The target is the nucleocapsid protein, or a portion of it.

Target sequence: MSHIDRMQVELRDLTDKIVALDSFIGGSPIFPQLEFAQQELMVQQLDAMKAYQLILSARIDLAIETE

Starting nanobody, numbered sequentially along the chain: EVQLVESGGGLVQPGGSLRLSCAASGFSDFSDAGIHWVRRAPGKGEELVARINLGDGITYYADSVKGRFTISADISKNTAYLQMNSLRVEDTAVYYCARVGDSRGGYILSFYEIHWGQGTLVTVSS

The predicted pose of the binder on its target:
């Protein structure tokens, strides 16, 4: 598996987690029952994961361009 | 078997409109899930575009598409839609729908269940 292939697998795995966390925050009746501090941290976690996704996507684009 | 099939992609000029469909089958409870649209540009990364919670109808949009895209669902048809207006060249991508099942363990990300469609290509070009 090439370096680019490994990064693409990493990106898909990250996207799966983003989708799962977004669904939990936005749709689970459990989320509003959590401590407020936990709710706030999970929202921040989702934002951090989206930033990671954007950067990883750019790294993949760059790697493909330099081949 | 659980299946998601996207349709409605195609070639459109900048400023144009397109509606994508995500038809779901094999789910025992379509109304108990979230539907996401994720796009991937060829040779580029992935971006979460929109989500609808089917239980309460609450939606989410990425900043890049707010005001231009609208997600909706018709539960009686087990289908979600993405209405894309004022399309731009940067919207060119393969668009995938994903269904996240009722994952009561979503707090612990290892307990989720996600089904992906095959994707539909949207090309915005003059």
């Amino acid at each position: 598996m090439s370096h680019i292939d490994r990064m693409q697998v990493e990106l898909r795995d990250l996207t799966d987690k983003i989708v799962a966390l977004d669904s939990f925050i936005g749709g689970s009746p459990i989320f509003p029952q959590l401590e407020f501090a936990q709710q706030e941290l999970m929202v921040q976690q989702l934002d951090a994961m989206k930033a990671y996704q954007l950067i990883l996507s750019a790294r993949i684009d760059l790697a493909i361009e330099t081949e | 078997e659980v299946q998601l099939v996207e349709s409605g992609g195609g070639l459109v000029q900048p400023g144009g409109s397109l509606r994508l469909s995500c038809a779901a089958s094999g789910f025992s409870d379509f109304s108990d899930a979230g539907i996401h649209w994720v796009r991937r540009a060829p040779g580029k990364g992935e971006e979460l575009v929109a989500r609808i919670n089917l239980g309460d109808g609450i939606t989410y949009y990425a900043d890049s598409v707010k005001g231009r895209f609208t997600i909706s669902a018709d539960i009686s048809k087990n289908t979600a839609y993405l209405q894309m207006n004022s399309l731009r060249v940067e919207d060119t991508a393969v668009y995938y729908c994903a269904r996240v099942g009722d994952s009561r363990g979503g707090y612990i990300l290892s307990f989720y269940e996600i089904h992906w469609g095959q994707g539909t290509l949207v090309t915005v070009s003059s």

All structures and binding outcomes here are computed predictions, and none has been measured.

## Step 1: Y107S

The swap Y107S puts serine in the binder's CDR3 loop, where Tyr107 rests against the target's Phe24, Leu34 and Met42. Relative to the starting design, it makes the nanobody a poorer predicted binder. No reliable bound arrangement emerges, perhaps because serine is too short to reach this nonpolar patch. The starting design remains the running best.

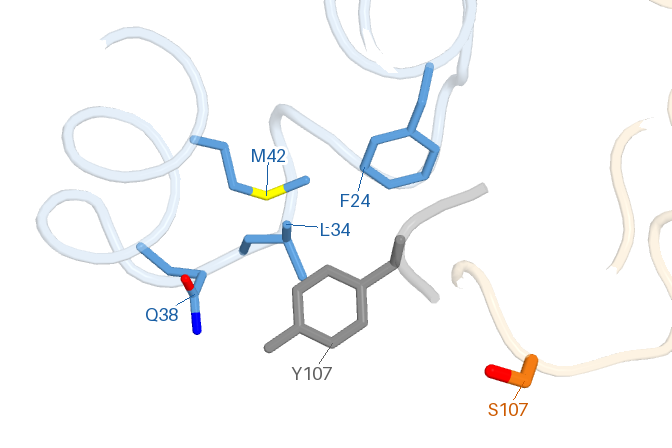
Y107S overlaid on the earlier pose near target Phe24, Leu34 and Met42, with the old side chain gray, the new one orange and target residues blue. The close-ups each come from a single predicted structure, whose polar contacts are dashed; a bond that most other predictions lack is treated as absent in the text.

## Step 2: I114R

Binder Ile114, also in CDR3, lies against Asp16 and Val19 on a target helix. The computed verdict on I114R is a probable loss in affinity. The variant cannot be placed on the target with confidence. Arginine could in principle pair with Asp16, but its long, charged side chain is likely a poor neighbor for Val19.

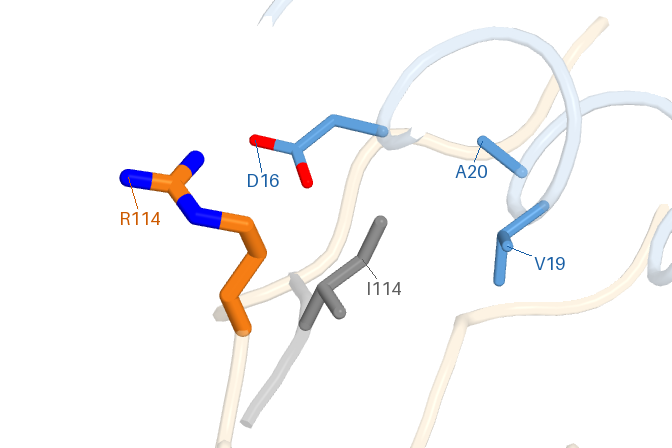
I114R overlaid on the earlier pose, with target Asp16, Val19 and Ala20.

## Step 3: Y107M

Y107M replaces the binder ring that touches target Phe24, Leu34 and Met42 with a flexible, nonpolar chain. The variant shows about the same predicted affinity, so tyrosine stays. Met107 settles against Ile30 in a target loop, and this contact may make up for those it gives up.

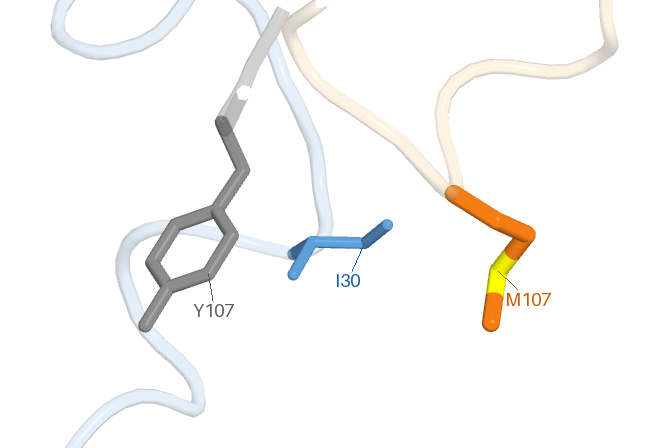
Y107M beside target Ile30, with the old binder overlaid on the new pose.

## Step 4: Y107Q

Y107Q exchanges the same tyrosine, next to target Phe24, Leu34 and Met42, for polar glutamine. The resulting sequence is predicted to bind about as tightly as the running best and is not adopted. Like methionine, Gln107 meets target Ile30, which suggests that reach can preserve binding here even with a polar tip.

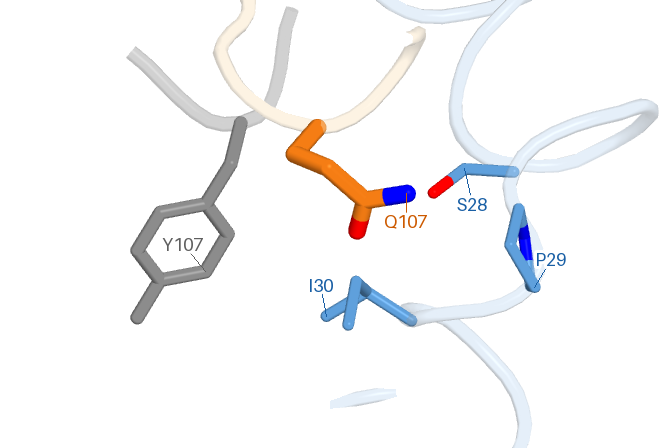
Y107Q near target Ser28, Pro29 and Ile30, with the old binder overlaid on the new pose.

## Step 5: I114H

I114H introduces an imidazole ring where the binder's isoleucine contacts target Asp16 and Val19. This variant is one to drop, as it is expected to bind worse. It yields no dependable model of the complex. A flat, polar ring probably fits this spot less well than a compact hydrocarbon.

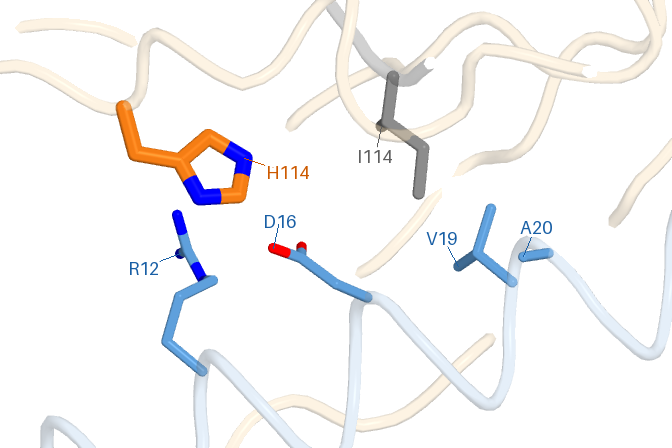
I114H overlaid on the earlier pose, with target Arg12, Asp16, Val19 and Ala20.

## Step 6: Y107G

Y107G removes the binder side chain that lies on target Phe24, Leu34 and Met42. The nanobody ends up binding worse in the prediction, and the swap is set aside. As with serine, its placement is uncertain. Glycine has nothing with which to reach the target and may also loosen CDR3.

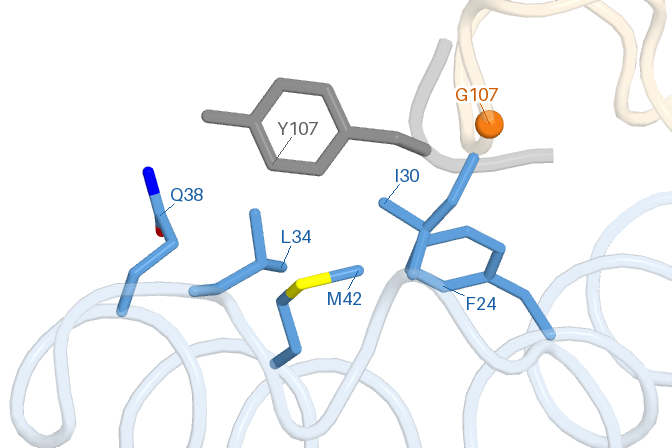
Y107G with target Phe24, Ile30, Leu34 and Met42.

## Step 7: L109P

Binder Leu109 in CDR3 touches the target's Lys17, Ala20 and Leu21, and L109P turns it into proline. Relative to the running best, the swap gives a better predicted binder and is carried forward.

Pro109 keeps target Ala20 and picks up Phe24, while binder Tyr107 gains a contact with target Ile30. Proline restricts the backbone, so it may hold CDR3 in a shape that suits the end of the target helix and the loop beyond.

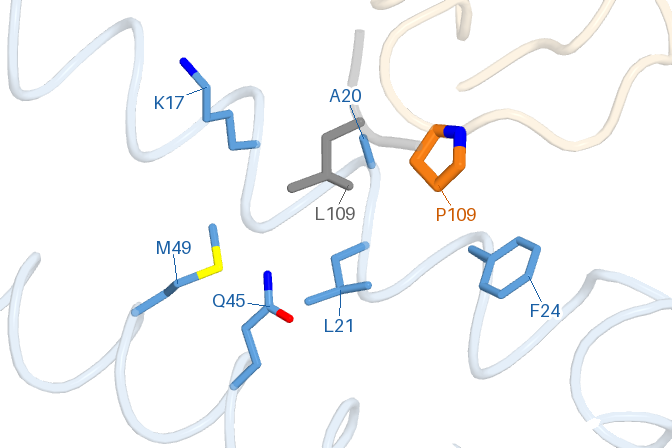
L109P with target Lys17, Ala20, Leu21 and Phe24.

## Step 8: I114L

On the new running best, I114L replaces the isoleucine against target Asp16 and Val19 with its isomer. The prediction reads as a probable loss in affinity, so isoleucine stays. Leu114 touches the same residues, but other contacts rearrange: binder Pro109 gains target Leu21, for example, while binder Val100 loses target Val19. The branch point of the side chain seems to matter for how its neighbors fit.

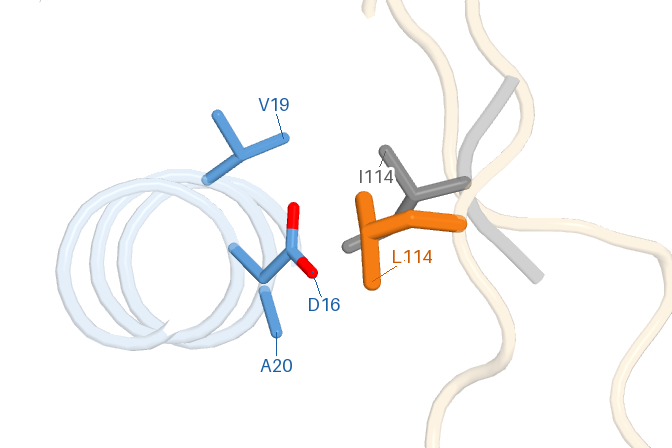
I114L with target Asp16, Val19 and Ala20.

## Step 9: R51K

Arg51 in the binder's CDR2 forms a salt bridge with target Asp22 and also touches Gly26. Variant R51K shows a loss in computed affinity and is discarded. No convincing bound pose is found. Lysine keeps the positive charge, so arginine's longer reach and forked hydrogen-bonding group are probably what is missed.

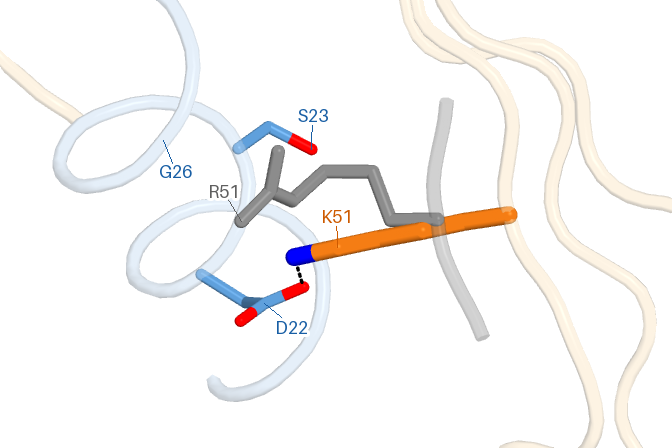
R51K with target Asp22, Ser23 and Gly26.

## Step 10: Y107F

In the running best, Tyr107 now lies along target Ser28, Pro29 and Ile30. The sequence containing Y107F, which removes only the hydroxyl, is predicted to bind more tightly and becomes the running best, with Pro109 retained.

Phe107 stays against Pro29 and Ile30 and makes a backbone hydrogen bond to Ser28. A plain aromatic ring may sit more comfortably on this largely nonpolar target loop, although contacts also shift at binder Glu46 and Arg51.

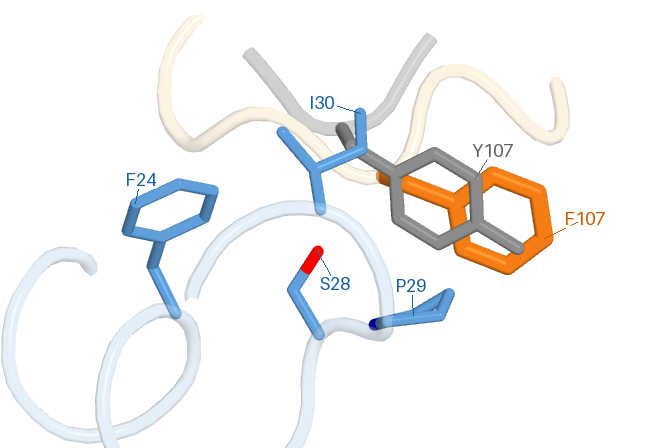
Y107F with target Phe24, Ser28, Pro29 and Ile30.

## Step 11: N53I

Binder Asn53 in CDR2 hydrogen-bonds to the backbone of target Gly26, and N53I replaces its amide with a branched hydrocarbon. This variant is a keeper, expected to bind better, and Ile53 joins Phe107 and Pro109.

The isoleucine covers target Gly26 and Gly27. Glycines leave the helix backbone accessible, and a snug nonpolar contact there may be worth more than a hydrogen bond that competes with water.

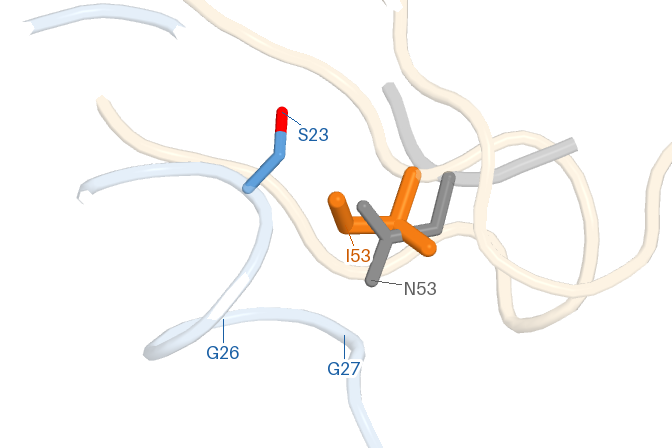
N53I with target Ser23, Gly26 and Gly27.

## Step 12: I53T

I53T places threonine where binder Ile53 covers target Gly26 and Gly27. The nanobody ends up with weaker modelled binding, so isoleucine is retained. Thr53 reaches only Gly27. It branches as isoleucine does, but is probably too small and polar to cover both glycines.

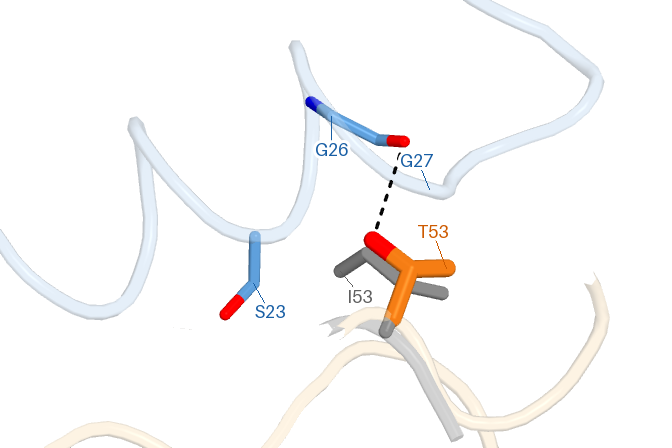
I53T with target Ser23, Gly26 and Gly27.

## Step 13: Y112N

Binder Tyr112 in CDR3 spreads over target Ala20, Ser23 and Phe24. Relative to the running best, Y112N makes a poorer predicted binder and is rejected. Asn112 has no lasting contact with the target, and binder Phe107 loses target Ile30. The tyrosine ring likely both covers the helix and supports the rest of its loop.

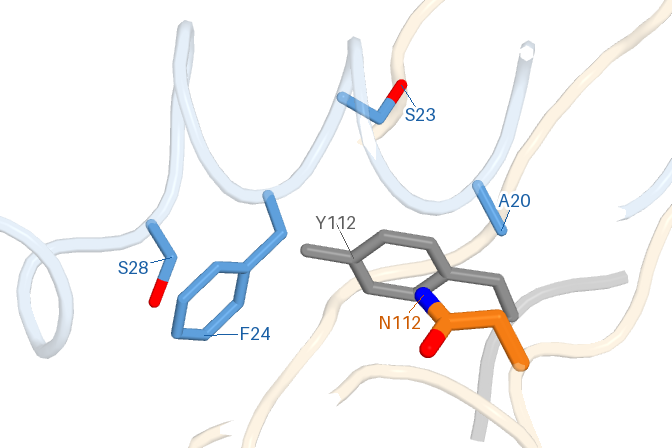
Y112N with target Ala20, Ser23, Phe24 and Ser28.

## Step 14: I53Y

I53Y brings an aromatic ring to the binder position that lies on target Gly26 and Gly27. The computed verdict is a large loss in affinity, and the swap is dropped.

Tyr53 touches target Asp22 and Gly26 and hydrogen-bonds to Asp22, but the pose shifts. In the binder's framework, Gly43 loses its bond to target Asp61, Glu46 parts from target Gln53, and Arg40 approaches the like-charged target Arg12. The bulky ring apparently wins local contacts at the expense of the overall fit.

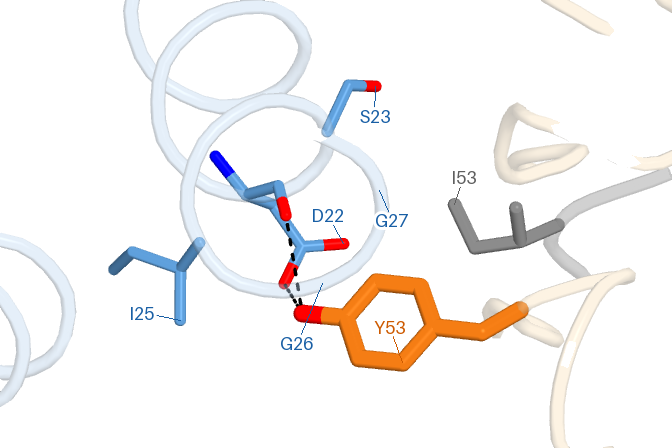
I53Y with target Asp22, Ser23, Gly26 and Gly27.

## Step 15: R51L

R51L substitutes leucine for the binder arginine that pairs with target Asp22. The variant shows a large drop in predicted affinity and is not kept. Its position on the target cannot be modelled reliably. Leucine cannot form a salt bridge, and together with the lysine result this suggests that both the charge and the shape of arginine matter.

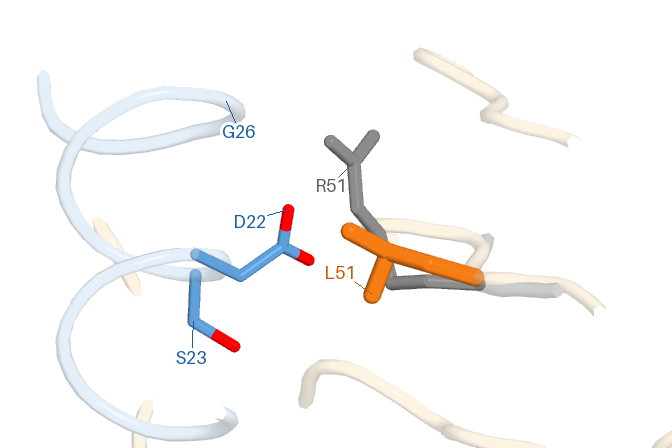
R51L overlaid on the earlier pose, with target Asp22, Ser23 and Gly26.

## Step 16: I114N

I114N puts a small amide where binder Ile114 meets target Asp16 and Val19. This sequence is predicted to bind far more loosely, leaving the running best unchanged.

Asn114 hydrogen-bonds to Asp16 but gives up Val19. The binder's framework again loses its bonds to target Gln53 and Asp61, and its Arg40 nears target Arg12. New polar contacts, including a salt bridge from binder Glu46 to that arginine, seem unable to replace isoleucine's close fit.

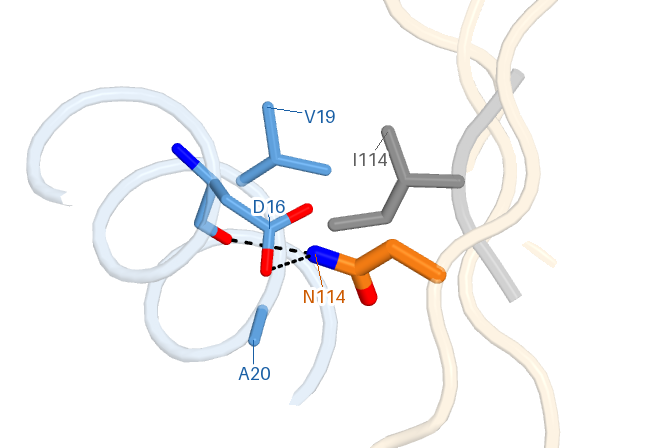
I114N with target Asp16, Val19 and Ala20.

## Step 17: I58L

Binder Ile58 in CDR2 only grazes target Gly26. The I58L variant brings no real predicted gain or loss, and isoleucine stays. Leu58 is just as marginal a neighbor of Gly26, so branching probably matters little at this edge of the interface.

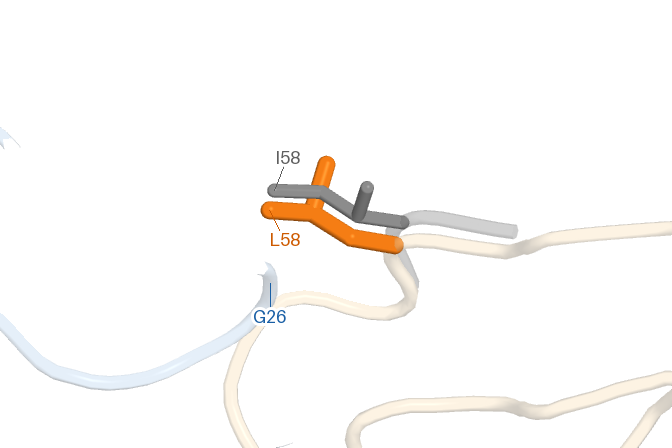
I58L beside target Gly26.

## Step 18: I53Q

I53Q trades the binder isoleucine on target Gly26 and Gly27 for a longer, polar side chain. The nanobody ends up binding far worse in the prediction, and the swap is rejected. The glutamine touches only Gly27. A flexible amide may cover the glycines poorly, though the contacts alone do not explain the size of the loss.

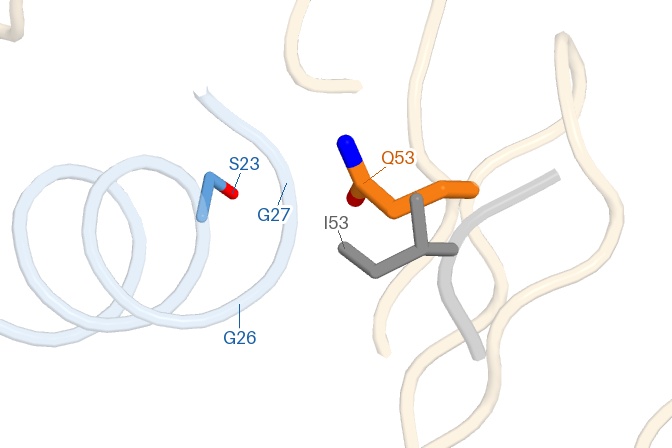
I53Q with target Ser23, Gly26 and Gly27.

## What the predictions favor

The best design overall carries N53I, Y107F and L109P. It is predicted to bind far better than the start, with moderate confidence in the modelled interface.

Final sequence: EVQLVESGGGLVQPGGSLRLSCAASGFSDFSDAGIHWVRRAPGKGEELVARIILGDGITYYADSVKGRFTISADISKNTAYLQMNSLRVEDTAVYYCARVGDSRGGFIPSFYEIHWGQGTLVTVSS

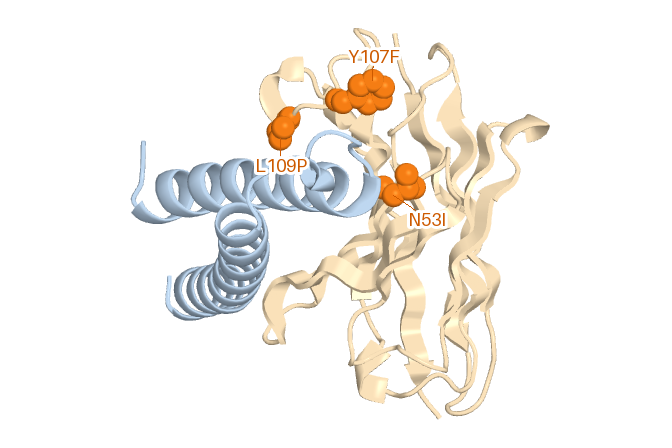
The final complex, with the target pale blue, the binder pale orange and the side chains changed by N53I, Y107F and L109P as orange spheres.

The predictions favor a binder that fits closely along the target helix from Asp16 to Gly27 and onto the following loop. In CDR3, that means isoleucine at 114 against target Asp16 and Val19, a large ring at 112 over Ala20, Ser23 and Phe24, proline at 109 beside Phe24, and phenylalanine at 107 on Pro29 and Ile30. In CDR2, it means arginine at 51 for target Asp22 and a medium-sized, branched hydrocarbon at 53 over Gly26 and Gly27. Binder His36, Gly43, Glu46, Tyr60, Val100 and Trp116 also contact the target in the model, but their preferences are untested.

The predictions argue against very small residues at 107, a short polar one at 112, and polar or bulky ones at 53 and 114, even where these add hydrogen bonds. At 51 and 114, swaps as conservative as R51K and I114L lower the expected affinity, so shape appears to count there alongside charge and hydrophobicity.